User: Which surface of TusB, a sulfurtransferase complex subunit from Gammaproteobacteria, does this nanobody cover?

Target: MVLHHLYGQQQLADCLALVGANDTLLIMDAGLLEVAGDALSALPCAVMLLNDTEFYGTDHSGPPVIDTSGWLELVCQHPHSMSWT

Starting nanobody: QVQLVESGGGLVQAGGSLRLSCAASGYTSSINDMGWFRQAPGKEREGVAAMFTIIGRTLYADSVKGRFTISRDKGKNTVYLQMDSLKPEDTATYYCAALVLRSSGLGEFHWGQGTQVTVSS

Here is the predicted structure of the unmutated complex.
């Protein structure tokens, strides 16, 4: 189980090709949702978005949003991590 | 072997300040994702502050926004948590954690042993 931190679009295609069904993809910046588009919905793994500082309204289309405590939970659940820029 | 060592905890009166330090030692190629977490007796661990250096972002728990500041000493692999306007509710064991990456991009998350912060009323 690998926790993938996606920071940028330079390695986006490599990241998406490598993720496995038991992995989690954490999108580190909301702008990457638009860049990745429909490719995220085809992934075999869970996809989540890191909340920066904004408090949202009630509805969000797209991946579940996590805060600092959510990041802690992911880190505790995944023995390994990768970073993609 | 990477080791994270917290320091700077102690007993302080409400309204006071403390500065926690987390020094990383041993083998490291890159530490870009790091955070401070805390656990009070009888409660679950919670995230307090995180720093994601690659994208230049910091995150804070709502309960500490405006009072706590995470920062980093660029040259020493040391991260700090400045805690101002402390409240009894901030009493907890504070842990530093960091994602330590190898050159391949594969890494492991490392935890310190924790430092106690006690805020008296």

Model: It covers the target's helix around W71, L72 and V75, the strand at H80 to M82, and a patch including Y7, M28, L50 and D52. Numbering is sequential along each chain, not by an antibody scheme. All structures and binding changes here are predictions, not measurements. Each variant edits the reference, the best nanobody so far.

User: What does D33W+E108F do? Binder D33 hydrogen-bonds to target Y7, while E108 grazes target P79 and H80.

Model: Predicted binding is far weaker, with no reliable placement. Tryptophan may be too bulky, but the edits cannot be separated.

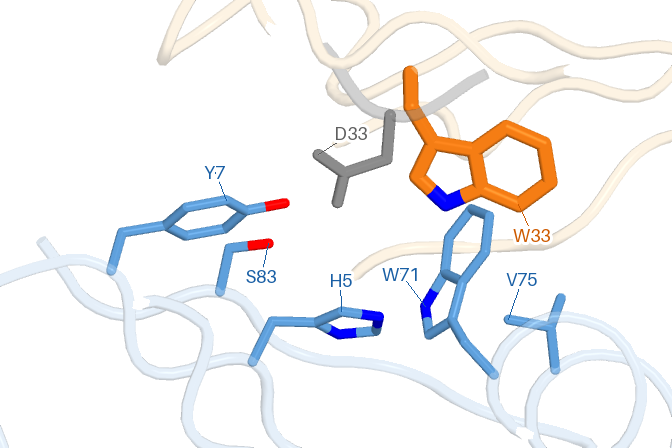
D33W near target H5, Y7 and W71, with the old side chain gray, the new orange and target residues blue. Here and below, any dashes link polar atoms that lie close in one sampled model; the text follows the consensus of the predictions, so the two can differ.

User: And F52V+L59N? Both original residues touch target L50, and F52 also meets M28 and W71.

Model: The predicted effect is negative, and the binding geometry is uncertain. A smaller side chain and a more polar one probably cover this hydrophobic patch poorly.

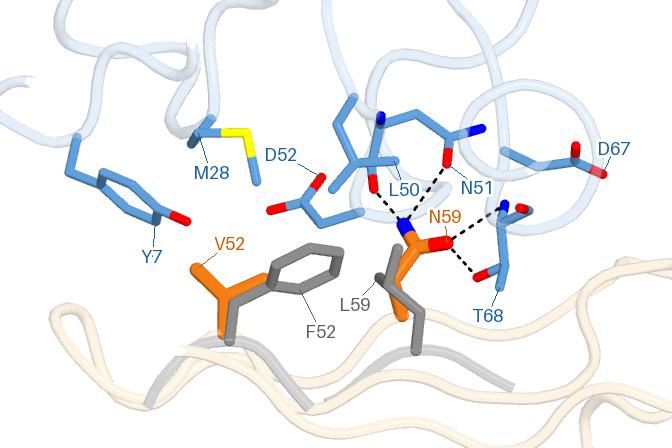
F52V+L59N near target M28, L50 and D52.

User: In N32F+T53S+R102S+F109M, only F109 has steady contacts, with target W71 and V75. What happens?

Model: Predicted binding is essentially unchanged. M109 keeps those partners and the others stay off the target, suggesting an aromatic ring is dispensable at 109.

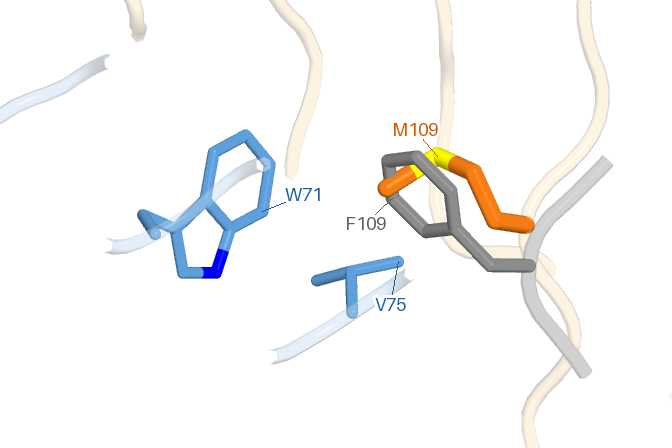
F109M beside target W71 and V75.

User: What about L59I, where leucine rests on target L50?

Model: It is level by the score. Isoleucine, similarly sized and hydrophobic, keeps target L50 and adds T68. The reference stays.

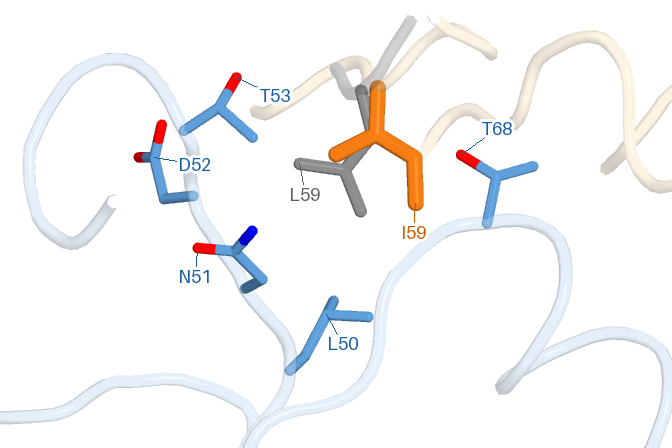
L59I near target L50 and T68.

User: I54Q replaces a residue lying against target Y7 and T85. Does that matter?

Model: The predicted effect is neutral. Glutamine merely brushes target T85, so the original packing seems to contribute little.

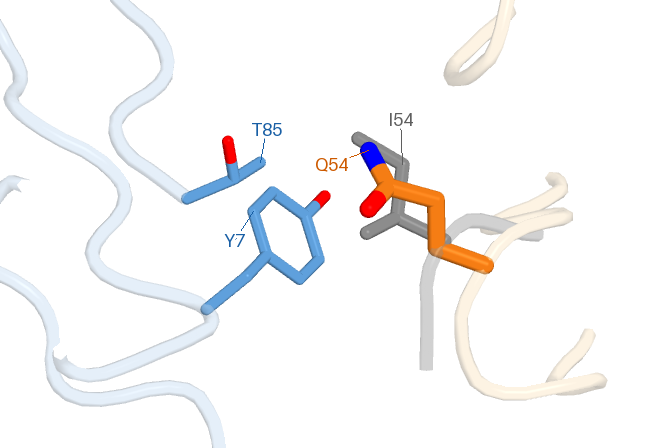
I54Q near target Y7 and T85.

User: How about F52G+R57G+T58I+L106V? F52 covers target M28, L50 and W71. R57 forms salt bridges with target D29 and D52 and hydrogen-bonds to M28's backbone. L106 touches target H80 and M82, while T58 has no steady partner.

Model: This variant is far inferior by the score and finds no dependable orientation. The glycines remove both packing and charge pairing, a plausible cause, though no edit is isolated.

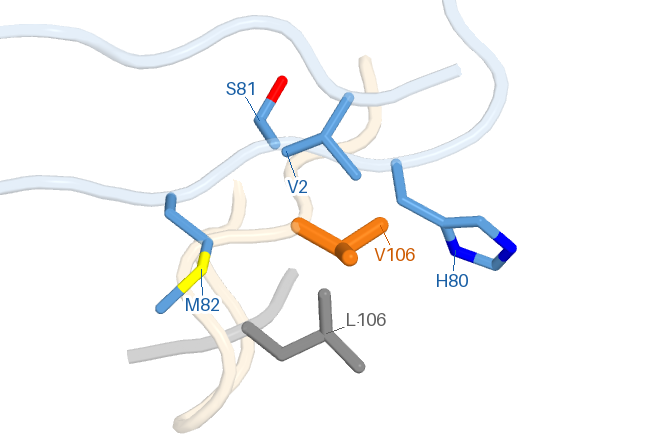
L106V, overlaid on the reference pose, near target V2, H80 and M82.

User: And I55M, at a contact with target Y7 and M28?

Model: Predicted binding holds about steady. Methionine retains both and reaches target D29, apparently without benefit.

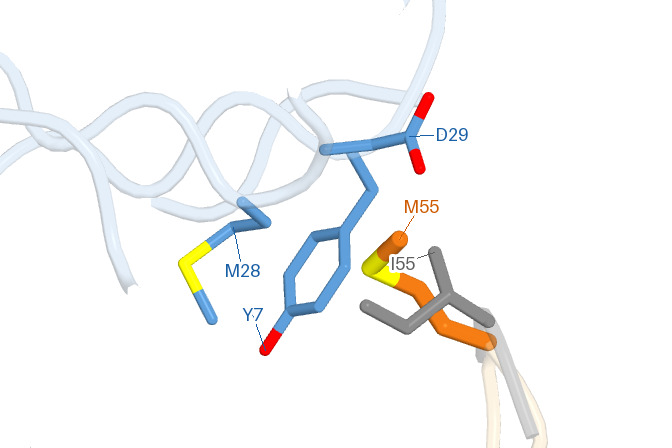
I55M beside target Y7, M28 and D29.

User: What of D33L+F52T+I55V+G105R? The first three meet the target's Y7, M28, L50 and W71 patch, and G105 skims target S81 to S83.

Model: It is predicted to bind far more weakly, and its placement is unresolved. Shrinking binder F52 again accompanies a loss, though arginine might also crowd the target strand.

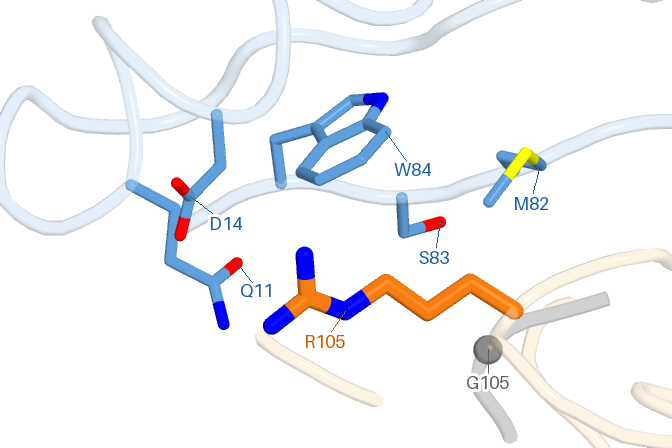
G105R near target M82, S83 and W84.

User: L59K+L99Y changes residues touching target L50 and S81, respectively. What follows?

Model: The predicted effect is about nil, so neither edit is kept. Y99 contacts target L3, H5, V75, H80 and S81 and hydrogen-bonds to H78's backbone. K59 pairs with target D52, while binder R57 loses that salt bridge. Gains and losses may cancel.

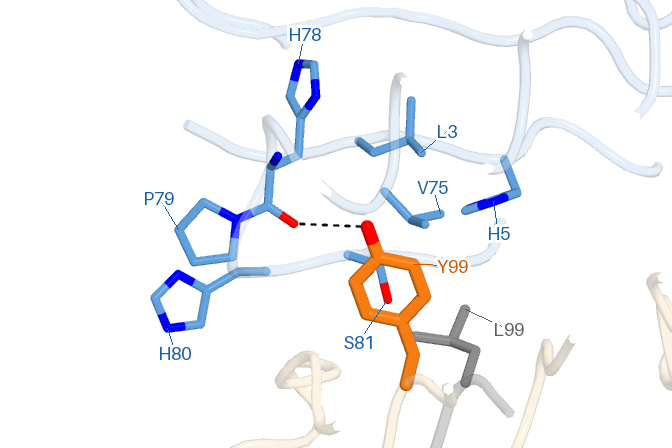
L99Y among target V75, H78, H80 and S81.

User: What about S29D+M34V+G107S+F109M? S29 has no steady contact, M34 grazes target W71, G107 bonds backbone to backbone with target S81, and F109 touches target W71 and V75.

Model: Predicted binding is stronger, and this becomes the reference. S107 keeps the backbone bond and adds packing against target S81, M109 retains its partners, and binder L99 gains target W71. Binder D29 and V34 make no steady contact. A snugger CDR3 loop may help, but no single edit can be credited.

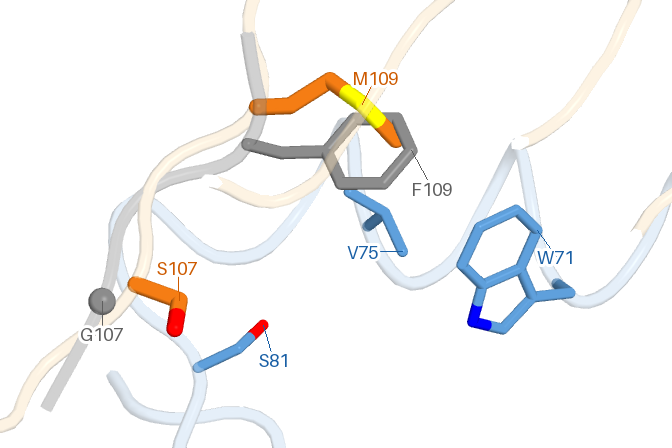
G107S and F109M beside target W71, V75 and S81.

User: And F52M+L99Y? F52 sits on target M28, L50 and W71, and L99 now on W71, V75 and S81.

Model: This variant is predicted to bind more tightly and takes over as the reference. The pose shifts, and binder D33 loses its bond to target Y7. M52 keeps target M28 and W71. Y99 lies against target V75, H80 and S81 and hydrogen-bonds to H78's backbone, plausibly anchoring CDR3.

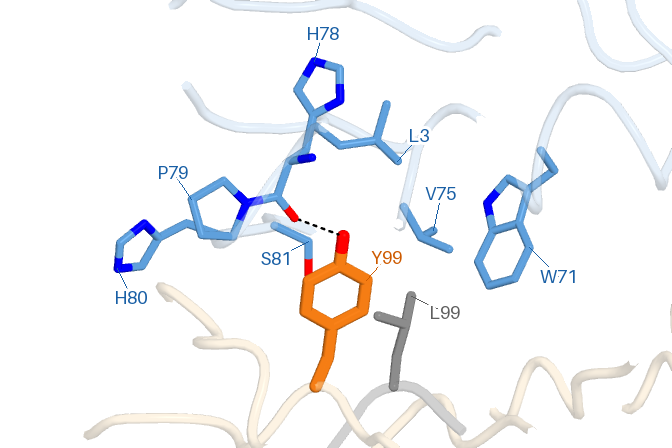
L99Y near target V75, H78, H80 and S81.

User: What does Y99L do, reversing just the residue that holds target V75, H78, H80 and S81?

Model: The predicted effect is strongly negative. Leucine only grazes the target and cannot make the side-chain hydrogen bond, and binder M109 loses its backbone bond with target P79. This isolates tyrosine as important in this background, probably for both its reach and its hydroxyl.

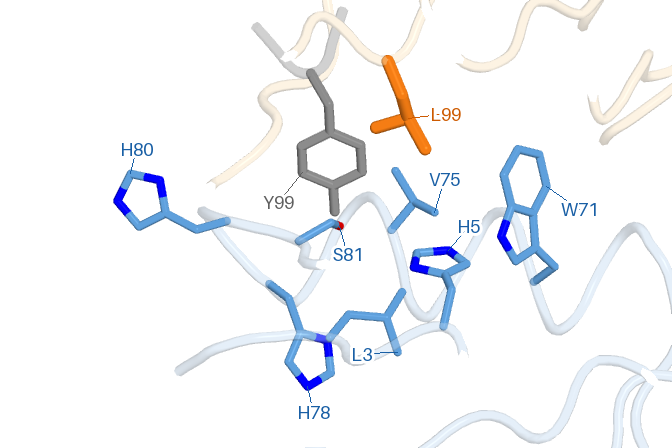
Y99L near target W71, V75, H78 and S81.

User: How does R57Y+L59R+Y99G+L106M fare? Besides Y99's contacts, R57 pairs with target D52, L59 touches target T68 and W71, and L106 meets target V2, H80 and M82.

Model: Predicted binding is much weaker, with no trustworthy arrangement. Losing the tyrosine could suffice, so little can be said of the other edits.

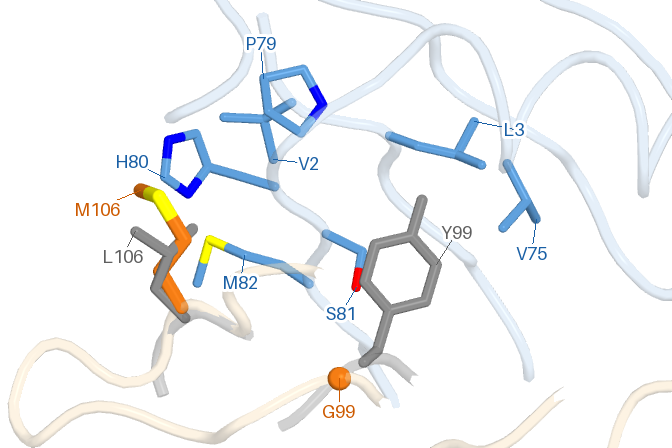
Y99G and L106M near target V2, V75, H80 and M82.

User: And I55D+R57W, where I55 touches target Y7 and R57 pairs with target D52?

Model: It is inferior by the score. D55 still meets target Y7, while W57 lies on M28 without the salt bridge. Removing a positive charge and adding a negative one near the target's aspartates is probably unfavorable.

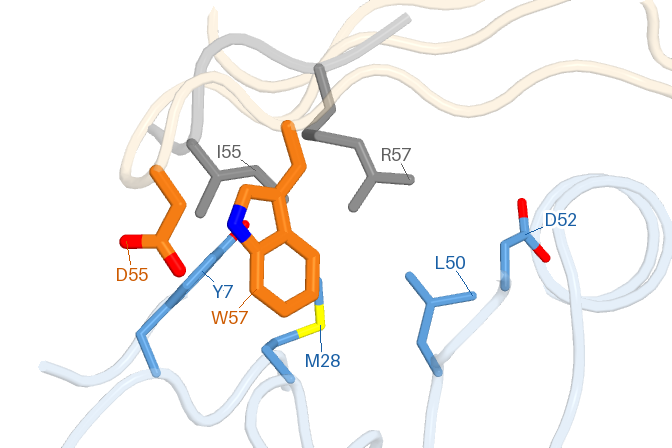
I55D+R57W near target Y7, M28 and D52.

User: What about R57I+L59S+Y99H+S107A? The original residues hold target D52, T68 and W71, the V75 to S81 region, and S81's backbone, respectively.

Model: Predicted binding is far weaker. In a shifted pose, I57 touches target D52 and T68, S59 hydrogen-bonds to T68, and H99 bonds to S81 instead of H78. A107's backbone pairs with target S83, and binder L106 leaves target V2 and H80. CDR3 seems to slip along the strand.

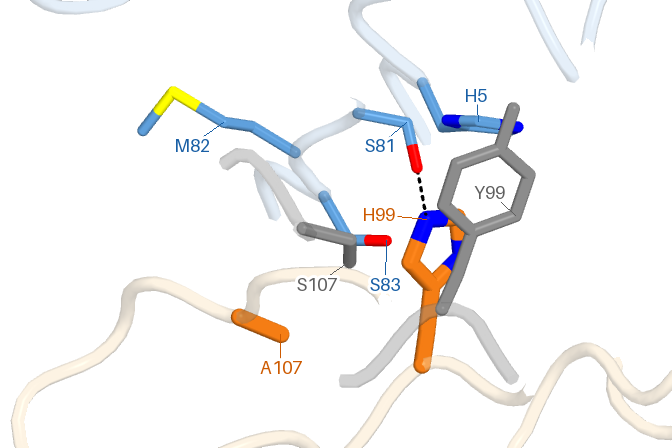
Y99H and S107A near target H5, S81 and S83, with the old binder overlaid on the new pose.

User: And D33G+Y99K+G105E+L106F? D33 now touches target W71, Y99 holds the V75 to S81 region, G105 skims target S81 and M82, and L106 meets target V2, H80 and M82.

Model: The predicted effect is sharply negative. K99 keeps the bond to target H78 without the ring's packing, G33 loses contact, and F106 misses target V2. E105 bonds to target Q11 and S83, yet hydrogen bonds apparently cannot replace the lost packing.

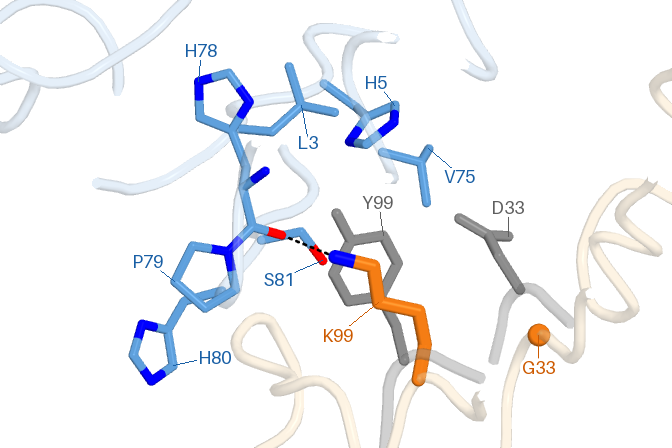
D33G and Y99K near target H5, V75 and H78.

User: What does L59Y do, with leucine against target T68 and W71?

Model: It is predicted to bind much more weakly. Tyrosine keeps target T68 but trades W71 for D52. The ring may be too large to fit against the tryptophan.

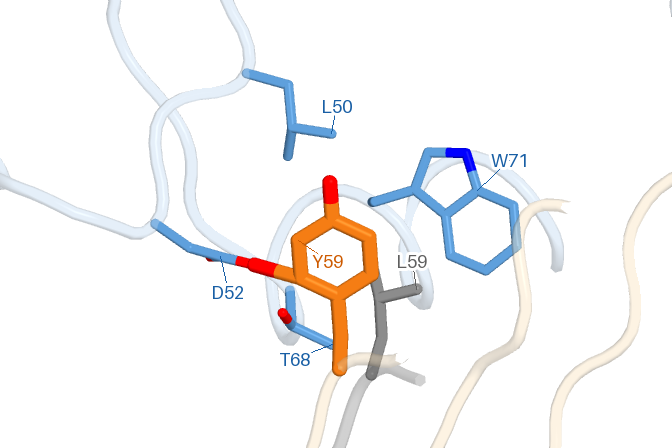
L59Y near target D52, T68 and W71.

User: And D33I, where aspartate lies against target W71?

Model: The predicted effect is positive, making this the reference. I33 contacts target H5 and W71, while binder M52 gains target Y7 and binder F37 regains target L72. With the aspartate's hydrogen bond already gone, a hydrophobic side chain probably suits this aromatic surface better than a charge.

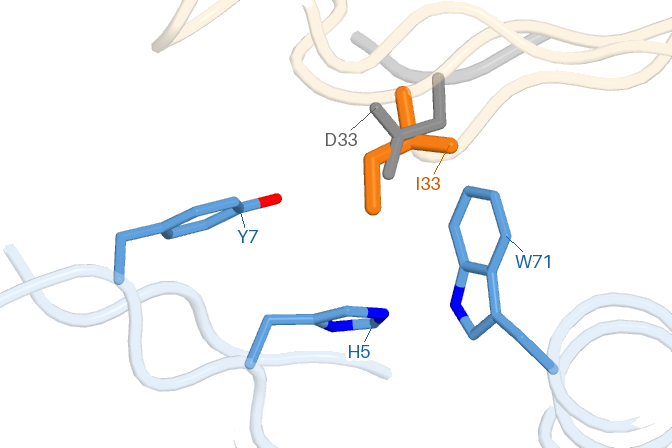
D33I beside target H5, Y7 and W71.

User: Which design is best overall?

Model: That variant, which carries S29D+D33I+M34V+F52M+L99Y+G107S+F109M. It is far superior to the start by the score, with a confidently modelled interface.

Final nanobody: QVQLVESGGGLVQAGGSLRLSCAASGYTDSINIVGWFRQAPGKEREGVAAMMTIIGRTLYADSVKGRFTISRDKGKNTVYLQMDSLKPEDTATYYCAAYVLRSSGLSEMHWGQGTQVTVSS

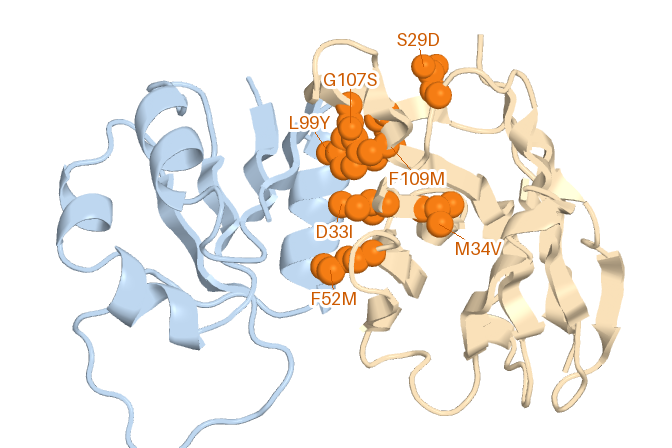
The final complex, target pale blue and binder pale orange, with side chains that differ from the start as orange spheres.

User: What does this target want from a binder?

Model: The predictions favor hydrophobic cover for target W71 and its surroundings: isoleucine at binder 33, methionine at 52 and leucine at 59, with framework F37 and W111 along the same helix. In CDR3 they favor tyrosine at 99, combining ring packing with a hydrogen bond to target H78's backbone. Binder L106 covers target V2, H80 and M82, while S107 and M109 make backbone bonds to target S81 and P79. Positive charge near target D52 seems useful, supplied by binder K65 in the final model.

They disfavor replacing binder Y99 or putting tyrosine at 59. Less certainly, since those edits come in groups, they argue against small residues at 52, tryptophan at 33, and adding negative charge at 55 while removing R57.